# Designing a minibinder for an Aeromonas DUF3846 domain-containing protein

Target sequence: MVSNSNKYLKFTVQDGVLNQTVEAFTKGELLEQMQAAVEGRIEVARYLEAKGEPWAAVIVNEEGLMDGSVRWYVPRDSWLYQHWPEHMSYNKVPVAFGTVIIVGDNGRDFTGLSDEQLRVLCR

Starting binder: QTREQILERFASRARRLRDRQAPSLAPEDQRLFAAFLEEQREELARAPRPSSEAVYEGLYRGLMFADALREARARQ

In silico complex, binder last:
């Protein structure tokens, strides 16, 4: 069943502190809101699956690797750490750049995150 | 997106990454960096279904490789 949620997860770094927040989007404006949140055009850093089916996507600024975005270490105790791509952990420490967003993905469209997805992702 | 569009996206972004990283790399390391990025492009070209995810991952590995080259120089 496709979620009717209007929620997504956002990770930002401010003054060296990682903030994880649940954000709401207006229906029909998710793309624009994601682009505002990452301050540019979006790119999918990773598609996430559950039981072999599309589940969620990790969204970043497409320019973040090249524009001097704040580098931050993904916390070891976060769900994101456990699912960050291993080949992107050159020194065995996952590094992200700038704002990171997690949204739902049903294989065709980005969607809001369900309550179940949020429970998993916010652990 | 087509395979050709994905590869062009990678090539364009890789050129920008090289240009940004080059001033801080020794000339020999600039060549190693370019070769590494070409290896990433070739892996993308061989993939059955290249994706935006794969483009980001290749550029990420490239940036980490440039960092590693600089760290190796600092230890000499």
């Amino acid at each position: 069943m496709v979620s009717n949620s209007n929620k997504y997860l956002k990770f930002t770094v401010q003054d060296g502190v990682l903030n994880q927040t649940v954000e709401a989007f207006t229906k029909g404006e998710l793309l624009e809101q994601m682009q505002a949140a990452v301050e540019g055009r979006i790119e999918v850093a990773r598609y996430l699956e559950a039981k072999g089916e599309p589940w969620a996507a990790v969204i970043v600024n497409e320019e973040g690797l090249m524009d001097g975005s704040v580098r931050w270490y993904v916390p070891r105790d976060s769900w994101l750490y456990q699912h960050w791509p291993e080949h992107m952990s050159y020194n065995k420490v996952p590094v992200a750049f700038g704002t990171v967003i997690i949204v739902g993905d049903n294989g065709r469209d980005f969607t809001g995150l369900s309550d179940e997805q949020l429970r998993v992702l916010c652990r | 997106q087509t395979r050709e569009q994905i590869l062009e996206r990678f090539a364009s972004r890789a050129r920008r990454l090289r240009d940004r990283q080059a001033p801080s790399l020794a000339p020999e390391d600039q060549r190693l960096f370019a070769a590494f990025l070409e290896e990433q492009r070739e892996e993308l070209a061989r993939a059955p279904r290249p994706s935006s995810e794969a483009v980001y991952e290749g550029l990420y590995r490239g940036l980490m490789f440039a960092d590693a080259l600089r760290e190796a120089r600092a230890r000499q």

All structures and binding changes here are computational predictions, unconfirmed by measurement.

## Around target Met66 and Tyr47

Problem: Say whether mutating binder arginine 16 to glutamine and arginine 20 to asparagine raises binding. Both touch target Met66; Arg16 also salt-bridges Glu63, and Arg20 hydrogen-bonds to Met66's backbone.

Solution: It doesn't; predicted binding falls, and no reliable pose emerges. Shorter, neutral side chains probably sacrifice reach and charge pairing.

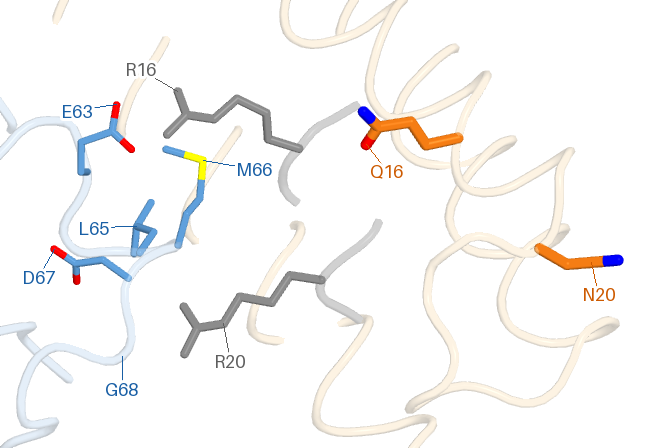
Arginine 16 to glutamine and arginine 20 to asparagine, overlaid on the parent pose near target Glu63 and Met66 (old side chains gray, new orange, target blue). Throughout, dashed lines are the polar contacts of just the one model drawn; the text counts only contacts that most of the models share.

Problem: True or false: glutamate 53 to phenylalanine with arginine 61 to valine costs binding. Glu53 touches target Arg46 and Tyr47, hydrogen-bonding to the latter's backbone; Arg61 touches target His87.

Solution: True, modelled binding is lost. The pose is uncertain, and either mutation could be responsible.

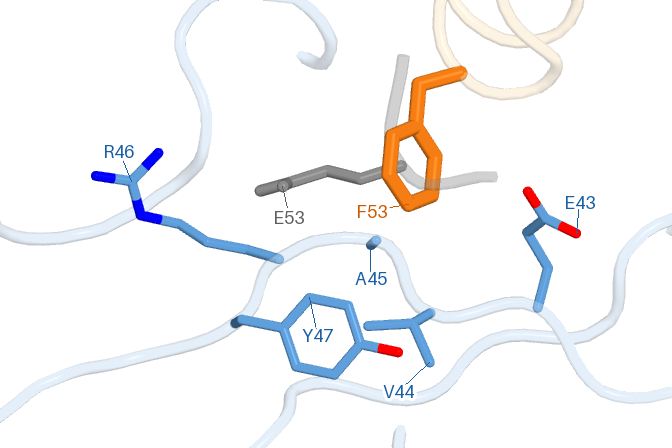
Glutamate 53 to phenylalanine near target Arg46 and Tyr47.

Problem: Rate leucine 17 to valine with aspartate 67 to glutamate. Leu17 rests on target Met66, and Asp67 salt-bridges target Arg71.

Solution: Neutral, by prediction. Both contacts survive, probably because each position keeps its chemistry. The parent sequence, the best so far, stays unchanged.

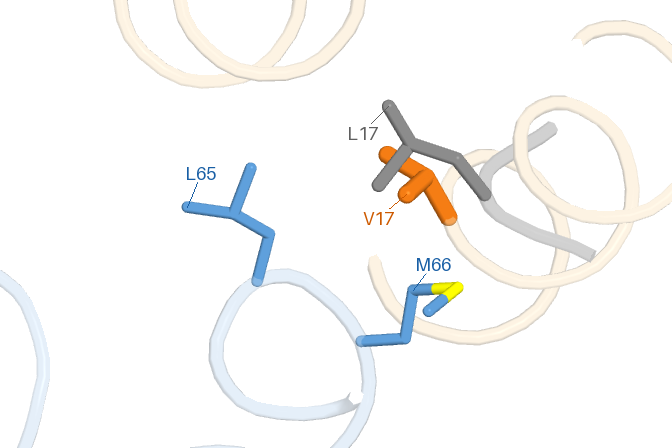
Leucine 17 to valine beside target Leu65 and Met66.

## Around target Leu65 and Met88

Problem: Would tyrosine 56 to arginine with tyrosine 60 to histidine alter binding? Both rings contact target Leu65 and Met88. Tyr56 also touches Glu43, Ala45 and Val60; Tyr60 touches Val95 and Phe97 and hydrogen-bonds to the Met88 and Val95 backbones.

Solution: Yes, weaker binding is predicted, with no dependable pose. This largely hydrophobic patch probably suits neither a charge nor a smaller polar ring.

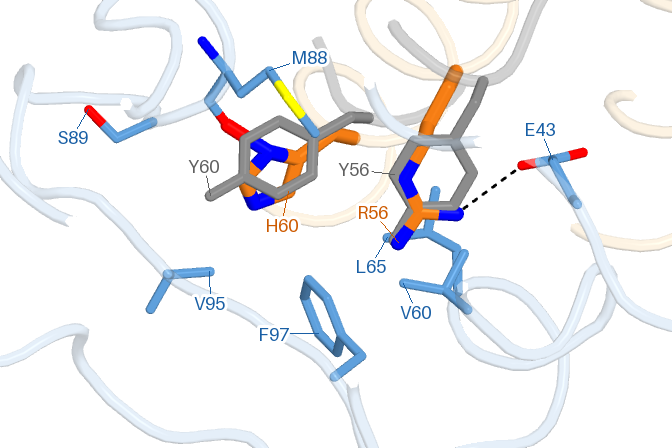
Tyrosine 56 to arginine and tyrosine 60 to histidine near target Leu65, Met88 and Phe97.

Problem: Would a design with arginine 20 to proline and tyrosine 60 to alanine bind better or worse? Arg20 holds target Met66, while Tyr60 lies against target Leu65, Met88, Val95 and Phe97.

Solution: Worse, in the model, and the pose is unresolved. Proline may distort helix 1, and alanine cannot fill a ring's space.

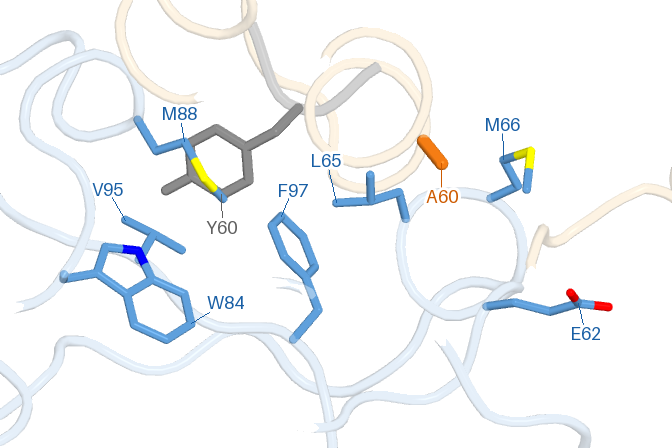
Tyrosine 60 to alanine, overlaid on the parent pose near target Leu65, Met88 and Phe97.

Problem: Say whether glutamine 21 to tyrosine with glutamate 71 to aspartate raises binding. Neither original residue consistently touches the target.

Solution: It does, by prediction, and this design becomes the parent sequence. Binder Tyr21 hydrogen-bonds to target Leu65's backbone, and binder Asp71 to target Tyr90. Leu17 gains contact with target Leu65, though Arg20 loses its hydrogen bond. The new polar contacts plausibly extend the interface, but their separate contributions are unknown.

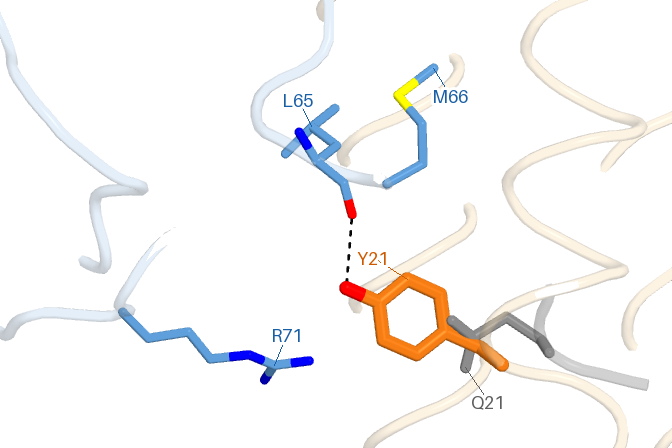
Glutamine 21 to tyrosine near target Leu65 and Met66.

Problem: True or false: tyrosine 56 to glutamate costs binding. The ring touches target Glu43, Ala45, Val60, Leu65 and Met88.

Solution: True, computed binding drops. Glu56 touches target His87 and sits near target Glu43, a like charge. Binder Glu57 and Tyr60 each lose a hydrogen bond, although Arg13 and Arg16 gain contacts. Lost hydrophobic packing is the likely cause, perhaps compounded by repulsion.

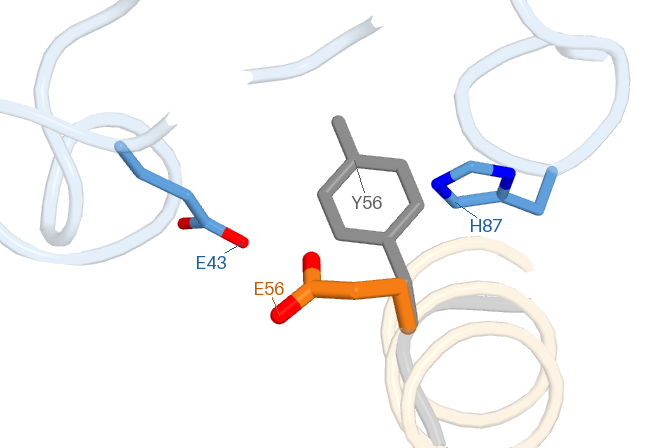
Tyrosine 56 to glutamate near target Glu43 and His87, with the old binder overlaid on the new pose.

## Around target Glu43 and His87

Problem: Rate arginine 9 to glutamate with glutamate 53 to leucine. Arg9 only grazes target Glu43; Glu53 contacts target Arg46 and Tyr47.

Solution: Very harmful, the prediction says, with no trustworthy pose. Glu9 may repel the target's acidic patch, while Leu53 gives up side-chain hydrogen bonding.

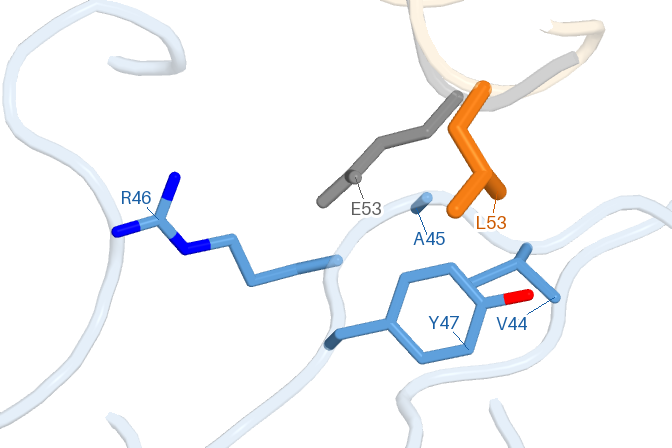
Glutamate 53 to leucine, overlaid on the parent pose near target Arg46 and Tyr47.

Problem: Would glutamate 53 to isoleucine with glutamate 57 to alanine alter binding? Glu53 contacts target Arg46 and Tyr47, and Glu57 hydrogen-bonds to target His87.

Solution: No, predicted binding is essentially unchanged, so the parent sequence stays. Ile53 nestles against target Val44 and Tyr47, Ala57 hardly reaches His87, and binder Ser52 gains a hydrogen bond to target Glu43. Gains may offset losses; evidently position 53 need not always be polar.

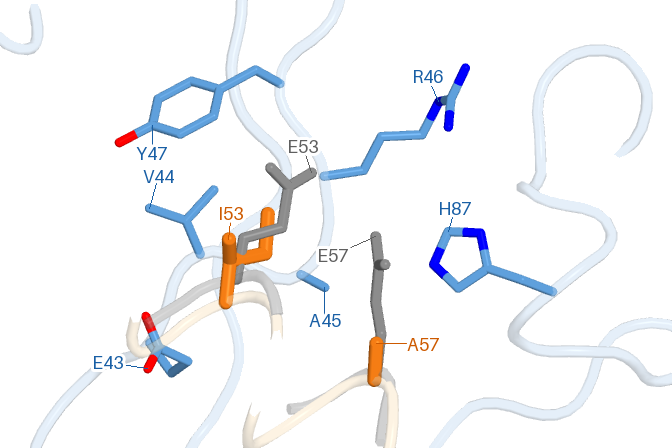
Glutamate 53 to isoleucine and glutamate 57 to alanine near target Val44, Tyr47 and His87.

## Around target Tyr90 and the Glu62–Met66 loop

Problem: Would a design with tyrosine 21 to serine and aspartate 71 to alanine bind better or worse? The originals hydrogen-bond to target Leu65's backbone and Tyr90, respectively.

Solution: Worse, as modelled. Neither small replacement holds a target contact, and binder Arg16, Leu17 and Arg61 lose some packing. Hydrogen bonds gained by binder Arg20 and Ser52 apparently cannot compensate.

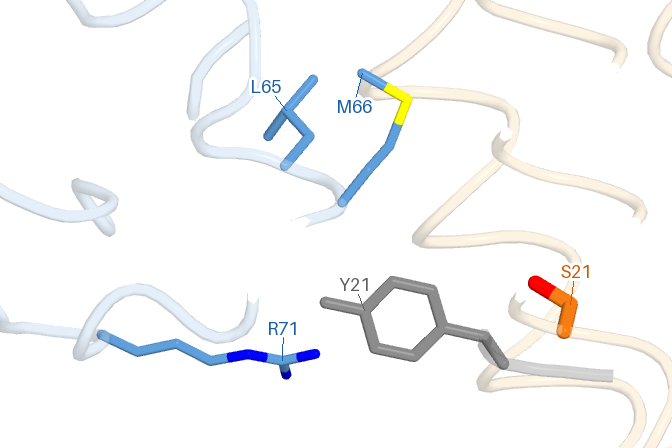
Tyrosine 21 to serine near target Leu65 and Met66.

Problem: Say whether arginine 16 to proline with leucine 17 to tyrosine raises binding. Both touch target Met66; Arg16 also pairs with Glu63, and Leu17 touches Leu65.

Solution: It doesn't; predicted binding falls sharply, leaving no credible pose. Proline removes the charge and may kink the helix, while tyrosine may crowd the loop.

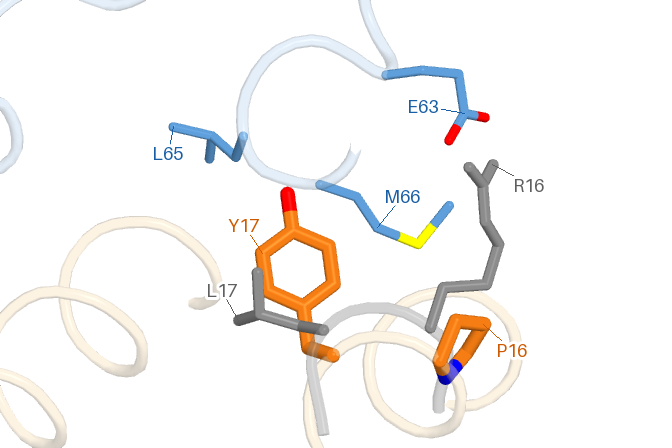
Arginine 16 to proline and leucine 17 to tyrosine near target Glu63, Leu65 and Met66.

Problem: True or false: arginine 13 to phenylalanine costs binding. Arg13 salt-bridges target Glu43 and Glu62 and touches Met66.

Solution: False; the design gains predicted binding and becomes the parent sequence. Phe13 lies against target Glu62, Glu63 and Met66, while binder Arg9 takes over both salt bridges. Binder Glu57 loses its hydrogen bond to target His87. The ring probably adds packing while its neighbor preserves the charge pairing.

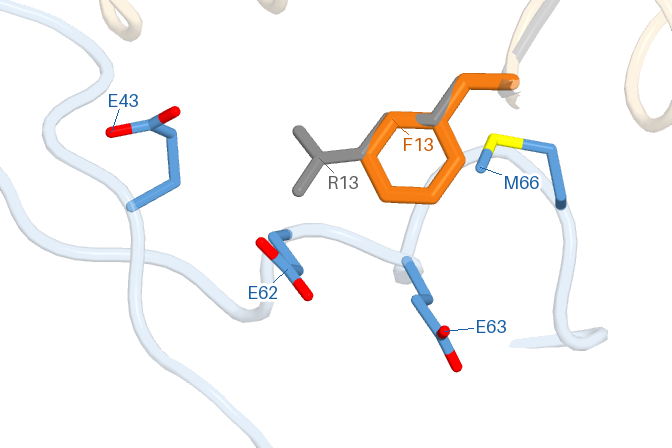
Arginine 13 to phenylalanine near target Glu43, Glu62, Glu63 and Met66.

## Around target Tyr47, His87 and their neighbors

Problem: Rate glutamate 53 to leucine with alanine 68 to tyrosine. Glu53 rests on target Tyr47, and Ala68 just brushes target Tyr90.

Solution: Very harmful, in the model, with no settled pose. Tyr68 may be too bulky. Leu53 has now appeared in two steep declines, but never alone.

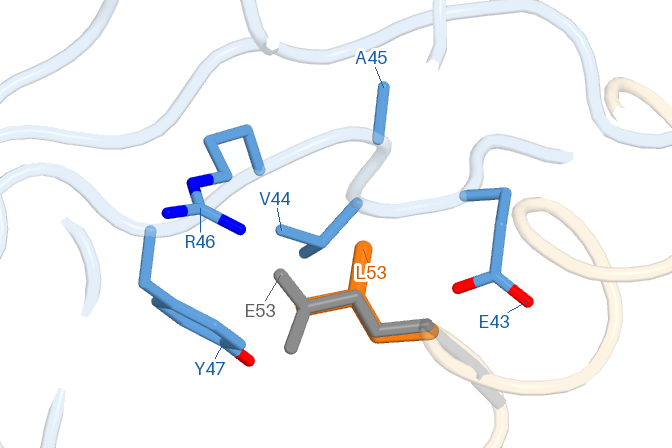
Glutamate 53 to leucine, overlaid on the parent pose near target Val44 and Tyr47.

Problem: Would arginine 20 to tyrosine with glutamate 57 to leucine alter binding? The originals touch target Met66 and His87, respectively.

Solution: Yes, much weaker binding is expected, and the pose is unreliable. Position 57 tolerated alanine, so lost charge alone seems insufficient; either new shape may fit poorly.

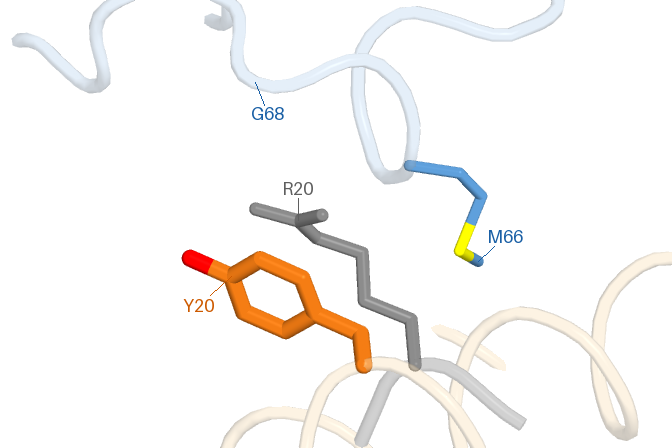
Arginine 20 to tyrosine near target Met66 and Gly68.

Problem: Would a design with glutamine 5 to glutamate and glutamate 57 to aspartate bind better or worse? Gln5 has no lasting target contact; Glu57 touches target His87.

Solution: Better, by prediction, making this the parent sequence. Asp57 hydrogen-bonds to His87, Glu5 stays off the interface, and binder Arg9 loses its bridge to target Glu43. The shorter acid may align better, though Glu5 could contribute indirectly.

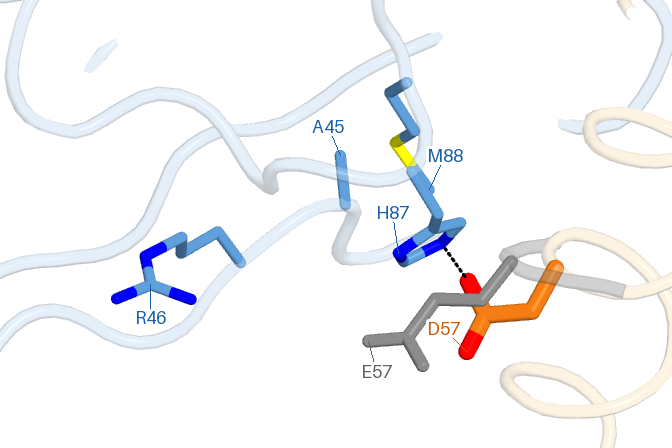
Glutamate 57 to aspartate near target His87 and Met88.

Problem: Say whether glutamate 8 to arginine with glutamate 53 to tyrosine raises binding. Glu8 makes no regular target contact; Glu53 hydrogen-bonds to target Tyr47 and sits near the like-charged Glu43.

Solution: It doesn't; computed binding drops steeply, without a convincing pose. As with phenylalanine, a ring may fit position 53 badly, but Arg8's share is unknown.

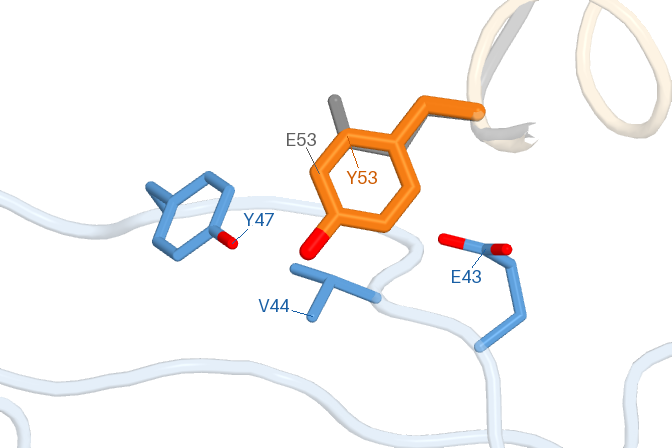
Glutamate 53 to tyrosine, overlaid on the parent pose near target Glu43, Val44 and Tyr47.

## The whole interface

The best design carries binder Glu5, Phe13, Tyr21, Asp57 and Asp71. It is predicted to bind far better than the starting sequence, with a confidently modelled interface.

Final sequence: QTREEILERFASFARRLRDRYAPSLAPEDQRLFAAFLEEQREELARAPRPSSEAVYDGLYRGLMFADALRDARARQ

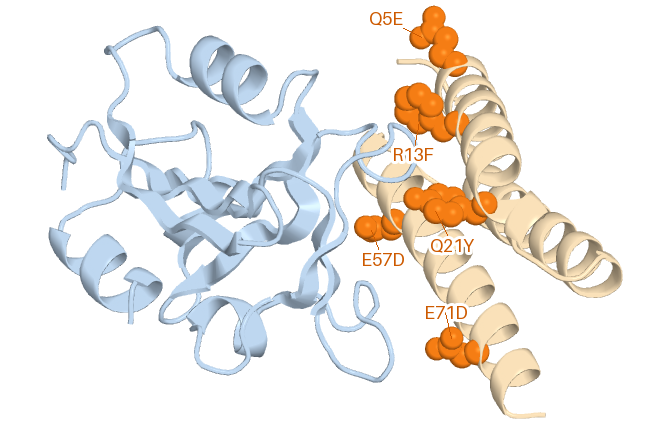
The final complex, with the target pale blue, the binder pale orange and mutated side chains as orange spheres.

The predictions favor a hydrophobic center: binder Tyr56 and Tyr60 against target Leu65 and Met88, with Leu63 and Met64 on target Phe97. On helix 1, they favor Phe13 and an aliphatic residue at 17 against target Met66, with Arg20 alongside and Tyr21 reaching Leu65's backbone.

Around this center, they favor complementary polar groups: binder Arg9 and Arg16 for target Glu62 and Glu63, Asp57 for His87, an acid at 67 for Arg71, and Asp71 for Tyr90.

They disfavor charge at binder position 56, smaller residues at 60, prolines in helix 1, and trimming positions 21 and 71 together. Position 53 accepts glutamate or isoleucine, whereas designs with leucine or rings there fare poorly, a difference the contacts do not explain. Apart from Phe13 and the acid at 56, these lessons come from paired mutations, so individual effects remain uncertain.